Interface edits in a nanobody modelled against a DsrE family protein

The surface covered by the binder lay across helices, strands and connecting loops of a DsrE family protein from Micrococcaceae, and it carried both acidic and basic side chains. The binder was a nanobody of 114 residues. All structures and binding outcomes here were computer predictions, and none was measured.

Target sequence: MELSDRETGGTSSEPETRIDVAARTDDALPGLVMHGFGPDSGTWLAGVLRSAGNSRRALGPDRRVEVVVQGFGVRLLRSGIGNESALDGALSQDIHVLACRNSMTHAAVQTDELHRGVETVDAAVAHLARRQWEGWAYVRL

Starting nanobody: QVQLVESGGGLVQAEGSLRLSCLVSGDITGSYSLGWYRQAPGKQREFVARIYDNDYTVYADSVRGRFTISKDNSKKTLYLQMGSLQPEDTAVYYCRLLNDYDYWGQGTQVTVSS

This is the structural model for those sequences.
């Protein structure tokens, strides 16, 4: 018998005791971070975005969903190359699509080439690590 | 460190209007997006609107055409102009900033009376 956990009468995890420490509210649920790491061609990114949309709908509005794109696949996030409908579909469902800036540099992708609403992170791996330390679920596709 | 402080909530009659503000303070590096979320009593927190660095905006279907998100970078302030308010818009409204981290404000109560 786990005394501390089964002693529910003695401990409340109500977040009001923690709101003074950080700008974040403690009652935000951890989300899902999906990791897309693939080549600069093919249909894999559209598949990742479709899975993110399916996950958004299945998990409900409290679960944040992010797609982090690493590697030469960041070139698939540019305007005018055929992924616009999939990207807009994800964005309209409150899904964040995040391009790794280090990958963009290596792939010669400029920020102003990115499809509208695509965001960037400094280093994909650091962002993925941080989300996992915050309790987010990680899925590589 | 980043802090978000909402203001402008209150009691308003149905069909009325209200403007929420969110003051963003602290050092923000890199690109980020700003958004509004809301949570009605007994319901899950839901997305309302988001604005990106390039001013692209996205709205939840339930508020499209009635609410307008905007920002003023010089004042470091995010706004939500709410029009044609209905009792089902009653909720605590939260400001959110996303960069490498998630930042949330403490929320501001909006109550729409019939």
């Amino acid at each position: 018998m786990e005394l501390s956990d089964r002693e529910t009468g003695g401990t409340s995890s109500e977040p009001e005791t923690r709101i003074d420490v950080a700008a974040r509210t403690d009652d935000a649920l951890p989300g899902l971070v999906m990791h897309g790491f693939g080549p600069d061609s093919g249909t894999w990114l559209a598949g990742v975005l479709r899975s993110a949309g399916n996950s958004r709908r299945a998990l409900g509005p409290d679960r944040r969903v992010e797609v982090v794109v690493q590697g030469f696949g960041v070139r698939l996030l540019r305007s005018g190359i055929g992924n616009e409908s999939a990207l807009d579909g994800a964005l309209s469902q409150d899904i964040h699509v995040l391009a790794c800036r280090n990958s963009m540099t290596h792939a010669a992708v400029q920020t102003d080439e990115l499809h509208r609403g695509v965001e960037t992170v400094d280093a994909a791996v650091a962002h993925l690590a941080r989300r996992q330390w915050e309790g987010w679920a990680y899925v590589r596709l | 460190q980043v802090q978000l402080v909402e203001s402008g909530g209150g009691l308003v009659q149905a069909e009325g209007s209200l403007r929420l503000s969110c003051l963003v303070s602290g050092d923000i590096t890199g690109s980020y997006s700003l958004g509004w979320y809301r949570q009605a009593p007994g319901k899950q927190r839901e997305f309302v609107a988001r604005i990106y660095d390039n001013d692209y905006t996205v709205y939840a279907d339930s508020v499209r055409g009635r609410f307008t998100i905007s920002k003023d970078n010089s004042k470091k302030t995010l706004y939500l102009q709410m029009g044609s308010l209905q009792p089902e818009d009653t909720a605590v409204y939260y400001c959110r900033l996303l960069n490498d981290y998630d930042y949330w404000g403490q929320g501001t109560q909006v109550t729409v009376s019939s």

Residues were numbered sequentially along each chain, without an antibody numbering scheme. In the starting model, the nanobody's framework and CDR2 met the target around D94, H96 and G117, while CDR3 reached the target's R64 and R130. Every edit was made in the nanobody, and each mutant was compared with its parent, the best design up to that point.

The first mutant was Y52I+Y103N. Y52 in CDR2 had rested against the target's G117 and E119, whereas Y103 in CDR3 had made no lasting contact. The pair was predicted to impair binding severely. The model could no longer place the nanobody reliably. A branched isoleucine may have been a poor substitute for a flat ring lying over glycine, but the two edits could not be separated.

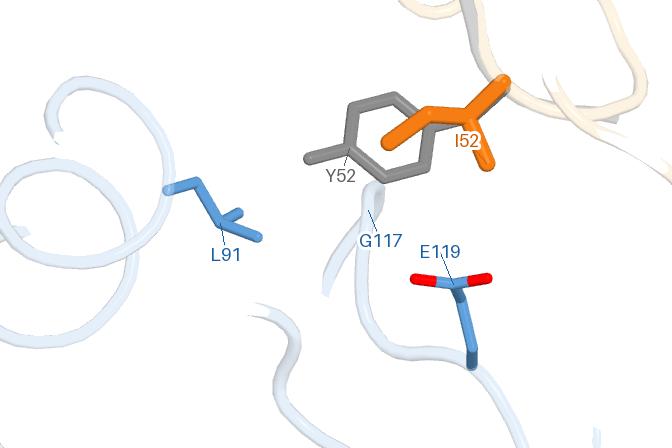
Y52I is shown near the target's L91, G117 and E119, with the old side chain gray, the new one orange and target residues blue. Throughout, dashed lines are the polar contacts of just the one model drawn; the description keeps to bonds found in a majority of the models.

D102E lengthened a CDR3 aspartate that had packed against the target's R64 and formed a salt bridge with it. This mutant was expected to be a weaker binder. The salt bridge survived, but the nanobody shifted: its R96 came off the target's R64, and its R50 gained a hydrogen bond to the backbone of the target's L91. The extra methylene probably fitted poorly, even with the charge preserved.

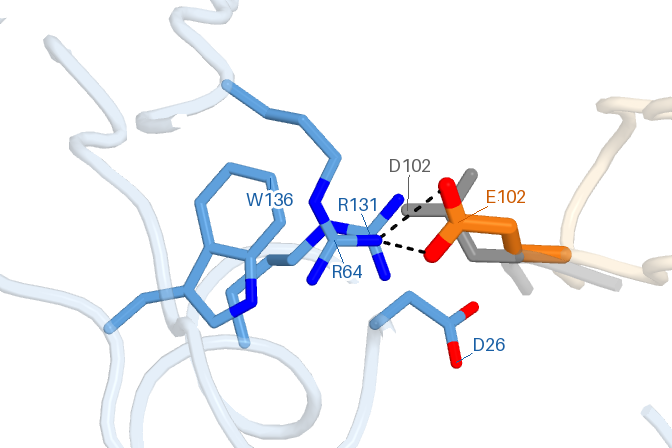
D102E is shown with the target's D26, R64, R131 and W136.

D100G removed the side chain of a CDR3 residue that had formed a backbone hydrogen bond with the target's R130. The edit was predicted to impair binding. G100 bonded through the backbone to the target's H127 instead, and as the nanobody moved, framework residues Q44 and R45 lost their respective contacts with the target's P61 and D62. The flexibility of glycine may have let the loop settle in a less favorable position.

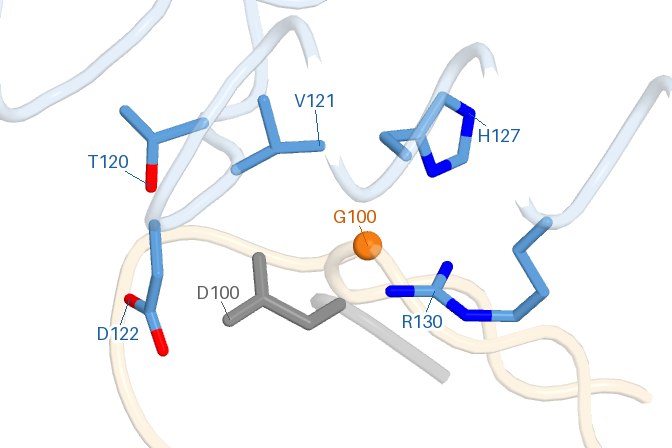
D100G is shown with the target's T120, V121, D122, H127 and R130.

R50H+Y52S changed two CDR2 residues. R50 had formed a salt bridge with the target's D94 and a hydrogen bond with its H96, packing against both, and Y52 had covered the target's G117 and E119. A much weaker binder was expected. No dependable binding arrangement emerged. Histidine is shorter than arginine and mostly neutral, and serine offers little packing surface, so either loss could have been responsible.

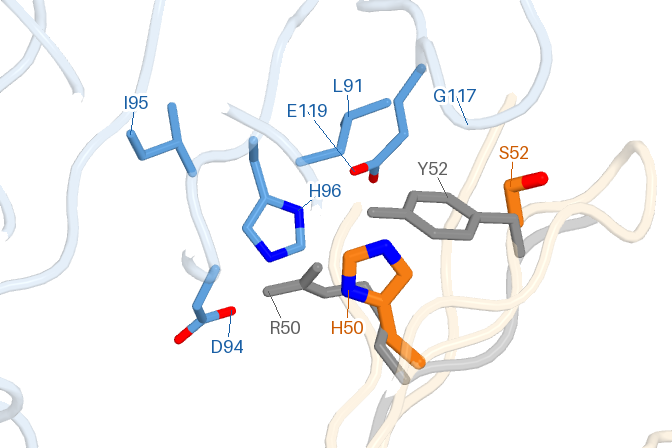
R50H and Y52S are shown with the target's L91, D94, I95, H96, G117 and E119.

In S31H+D102N, the CDR1 serine had only grazed the target's R101 and T120, while D102 had been paired with the target's R64. Together the edits were predicted to impair binding. H31 found no stable partner, N102 merely brushed the target's D26, A28 and R64, and a shift cost the nanobody's R45 its backbone hydrogen bond to the target's D62. Giving up the salt bridge with nothing in return was a plausible cause, although S31H may have contributed.

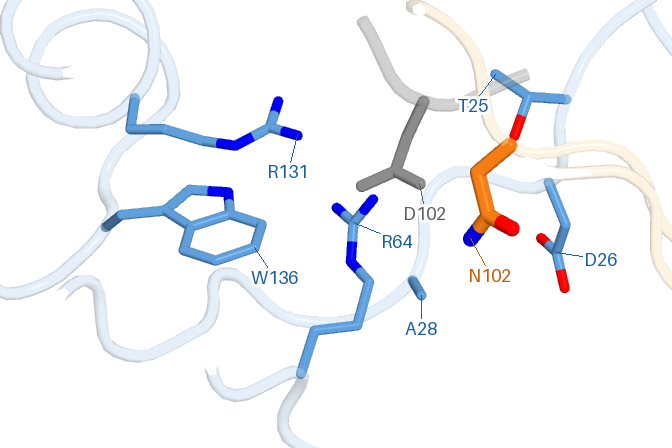
D102N is shown with the target's T25, D26, A28, R64, R131 and W136.

D102W put a large aromatic residue in place of the same partner of the target's R64. The mutant was expected to be a far weaker binder. W102 packed against that arginine, but the nanobody was displaced, its R96 moving away from the target's R64 and its R45 releasing the target's D62. The indole was probably too bulky for this polar site.

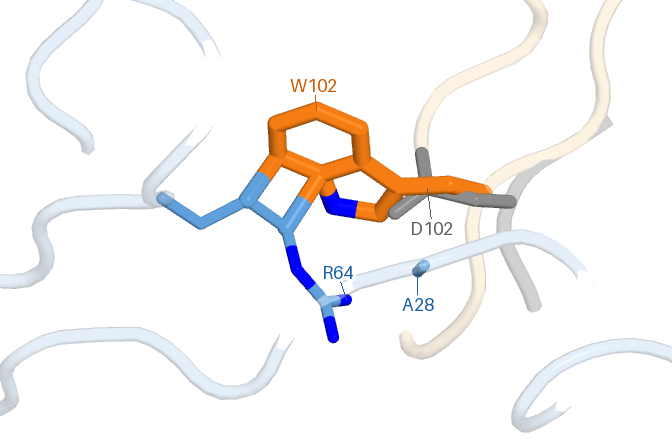
D102W is shown with the target's A28 and R64, the old binder being laid onto the new pose.

R50N+L98M replaced the arginine that had engaged the target's D94 and H96, along with a CDR3 leucine that had leaned on the same histidine. The predicted result was a large impairment of binding. The complex had no well-defined geometry. Asparagine lacks the charge and reach of arginine, which made R50N the likelier cause, though this mutant alone could not establish that.

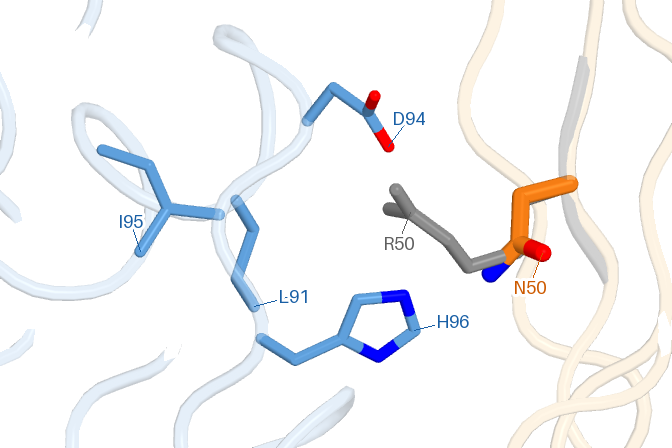
R50N is shown with the target's L91, D94, I95 and H96, the variant being laid onto the earlier design's pose.

V58I enlarged a CDR2 valine that had sat against the target's helical residues L91 and S92. It was expected to make a weaker binder. The nanobody repositioned, and I58 kept contact with the target's L91 but not S92. This suggested a snug fit with little room for an added carbon.

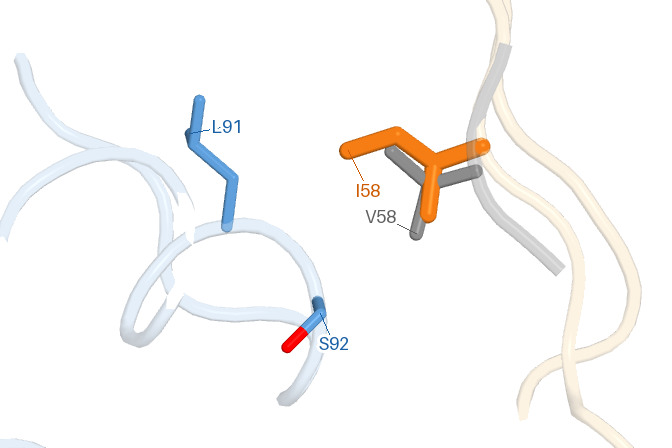
V58I is shown with the target's L91 and S92.

Y32F+Y52F removed the hydroxyls from Y32 in CDR1, which had no persistent target contact, and Y52, which had lain over the target's G117 and E119. The combination was predicted to impair binding. F52 kept that packing and F32 stayed clear of the target, but the interface rearranged. The nanobody's F47 reached the target's S92 and its R96 formed a salt bridge with the target's D94, while its R50 stopped packing on that aspartate and its R45 lost the bond to the target's D62. These exchanges did not reveal which hydroxyl mattered.

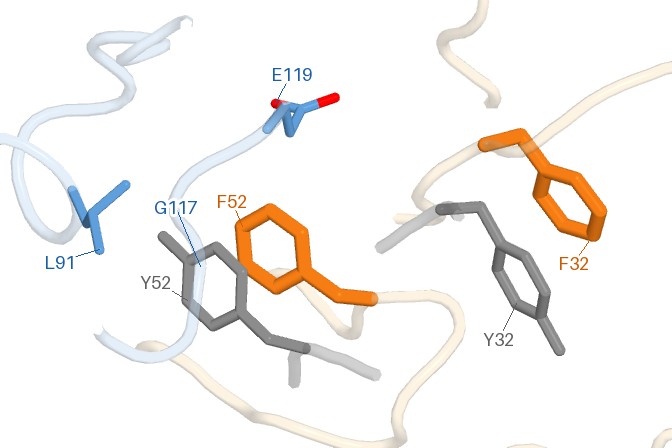
Y52F and Y32F are shown with the target's L91, G117 and E119.

D100R+D102S replaced two CDR3 aspartates, which had provided the backbone hydrogen bond to the target's R130 and the salt bridge to its R64. This mutant was expected to be a stronger binder, and it became the parent. R100 formed a salt bridge with the target's E134, made a backbone hydrogen bond with its R64 and packed on its R130, despite the nearby positive charges of R130 and R131. S102 lightly touched the target's T25 to A28 stretch and R64. In the shifted complex, the nanobody's F47 gained packing on the target's S92, while its R45 lost the bond to D62, its R50 the packing on D94 and its R96 the packing on R64. A long arginine and a small serine may have let CDR3 seat better, but neither edit was tested alone.

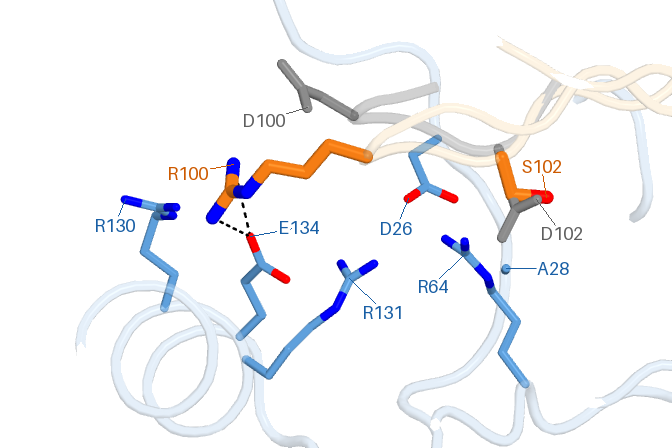
D100R and D102S are shown with the target's D26, A28, R64, R130, R131 and E134, the old binder being laid onto the new pose.

R50N was then made by itself in the new parent, where R50 still held the target's D94 and H96. It was predicted to impair binding greatly. Once more the nanobody could not be positioned with confidence. This isolated the effect of position 50 and, in agreement with both earlier mutants there, suggested that a long, positive side chain anchored the interface.

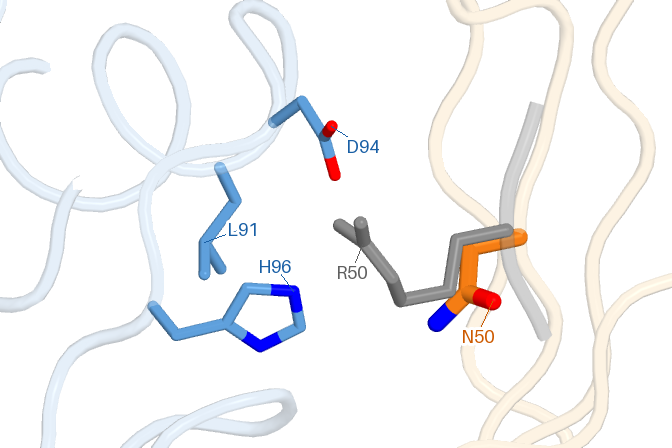
R50N is shown with the target's L91, D94 and H96.

Y101K altered a CDR3 tyrosine that had no consistent contact with the target. The lysine mutant was expected to be a weaker binder. K101 also lacked a partner, but the nanobody shifted and its R100 lost the salt bridge to the target's E134. The tyrosine may therefore have acted indirectly, by shaping the loop.

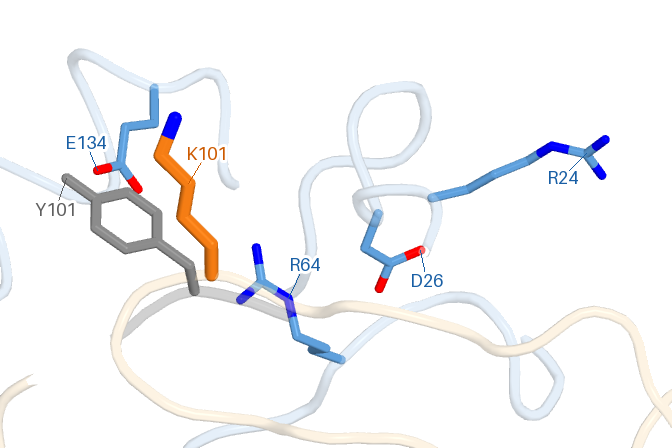
Y101K is shown with the target's R24, D26, R64 and E134.

Y56L+Y101L exchanged two tyrosines for leucines. Y56 in CDR2 had hydrogen bonded to the target's D88 and packed on its R116 and G117, while Y101 had no regular partner. Binding was predicted to be impaired. L56 retained only the packing on the target's R116, and L101 made no stable contact. The nanobody moved, its Y52 gaining hydrogen bonds to the target's G117 backbone and E119, and its S102 packing on the target's D27. These gains apparently did not offset the loss of one or both tyrosines.

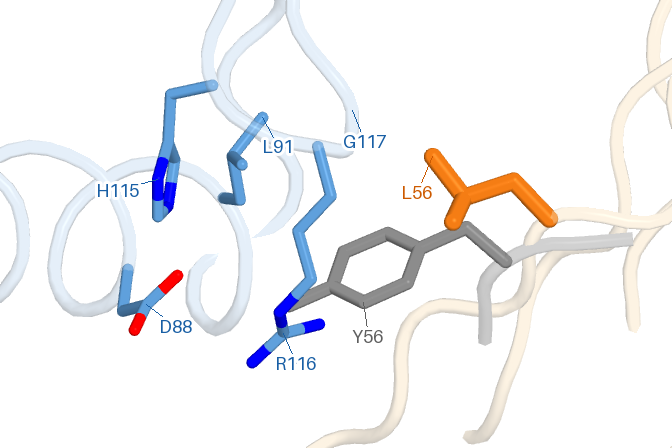
Y56L is shown with the target's D88, L91, H115, R116 and G117.

Y101I placed a branched hydrophobic residue at the same CDR3 position, where the tyrosine had been free of steady contacts. It was expected to give a weaker binder. I101 just reached the target's T25, and the salt bridge between the nanobody's R100 and the target's E134 disappeared. Taken with the lysine and leucine mutants, this suggested that the loop favored tyrosine over non-aromatic replacements.

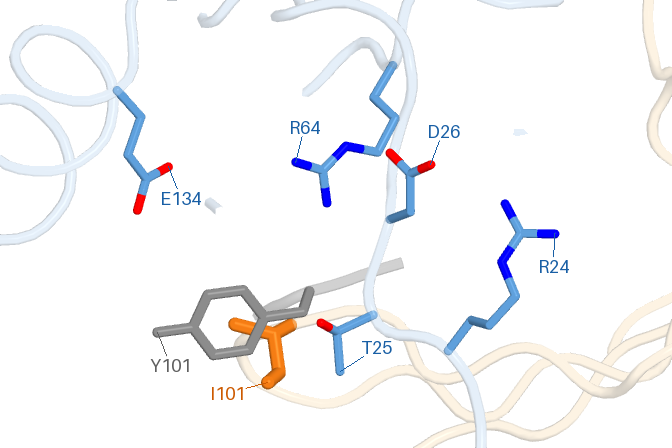
Y101I is shown with the target's R24, T25, D26, R64 and E134.

I28T introduced a polar side chain in CDR1, at an isoleucine that had stayed away from the target. The edit was predicted to improve binding and was carried forward. T28 made no lasting contact either, so the contacts did not explain the gain.

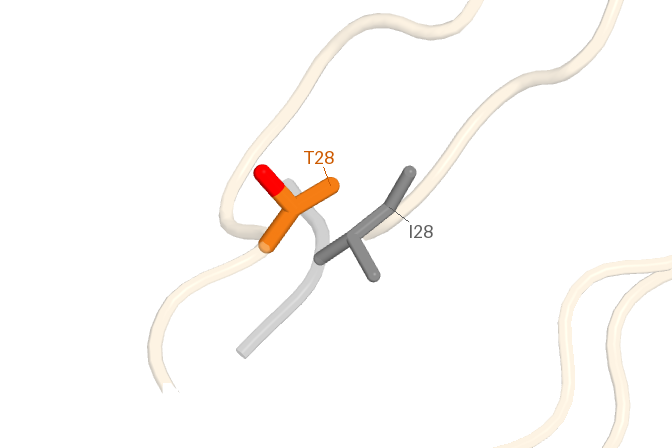
I28T is shown with no target residue close enough to be drawn.

N99S shortened a CDR3 asparagine that had no sustained target contact. Predicted binding was essentially unchanged, and the parent was retained. S99 came marginally into contact with the target's R64, and the nanobody's Y101 gained packing and a hydrogen bond with the target's E134. Added contacts thus did not guarantee a better prediction.

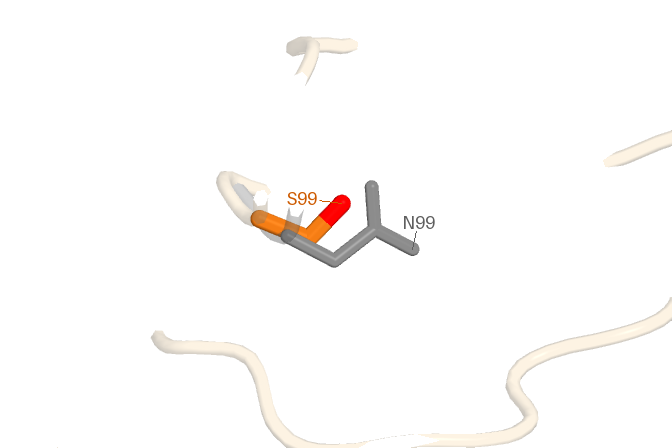
N99S is shown without target residues, as none lay close enough to be drawn.

L98E placed an acid in CDR3 where leucine had packed against the target's H96. The mutant was expected to be a stronger binder and replaced the parent. The nanobody shifted, and E98 kept the packing while adding a hydrogen bond to that histidine. This bond probably outweighed any repulsion from the target's nearby D94.

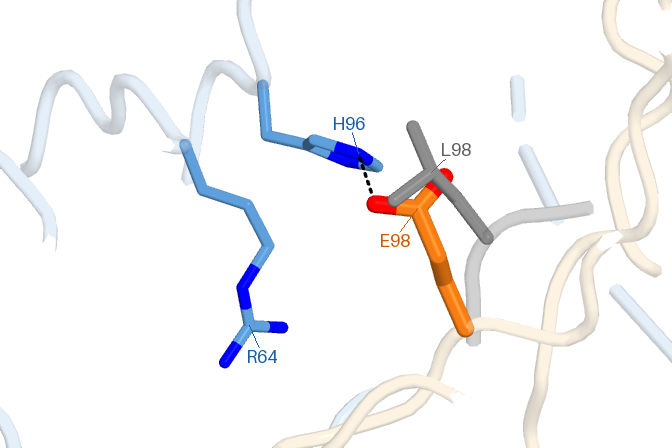
L98E is shown with the target's R64 and H96.

The best design was therefore I28T+L98E+D100R+D102S. It was expected to be a much stronger binder than the starting nanobody, and its interface was modelled with confidence.

Final nanobody: QVQLVESGGGLVQAEGSLRLSCLVSGDTTGSYSLGWYRQAPGKQREFVARIYDNDYTVYADSVRGRFTISKDNSKKTLYLQMGSLQPEDTAVYYCRLENRYSYWGQGTQVTVSS

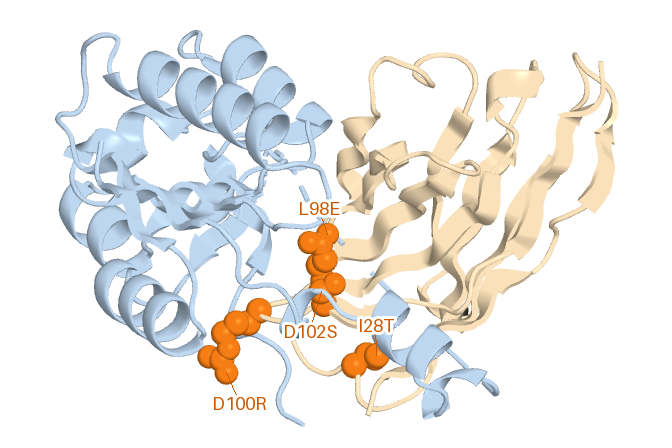
The whole final complex is shown with the target pale blue, the binder pale orange and the side chains that differ from the start as orange spheres.

Overall, the predictions favored a binder anchored on the target's D94 and H96. Arginine at nanobody position 50 engaged both, Y37 and F47 supported it at the aspartate, and glutamate at 98 added a hydrogen bond to the histidine. In CDR2, the favored residues were tyrosines at 52 and 56, covering the target's H115 to G117 loop, E119 and D88, and a compact valine at 58 against the target's L91.

In CDR3, the predictions favored arginine at 100 together with serine at 102, and tyrosine at 101. In the final model, the nanobody's R100 packed on the target's R130 and made backbone hydrogen bonds with its R64 and R131, although the earlier salt bridge to E134 was no longer evident. The nanobody's R96 and S102 both bonded to the target's D26, and its Y101 rested on the target's D27. Threonine at 28 was preferred for reasons outside the visible contacts. The changes to avoid, on these predictions, were replacing R50, adding bulk at 58 or 102, placing glycine at 100 and removing the ring at 101. Replacing Y52 or Y56 was also disfavored, though only ever in combination with another edit.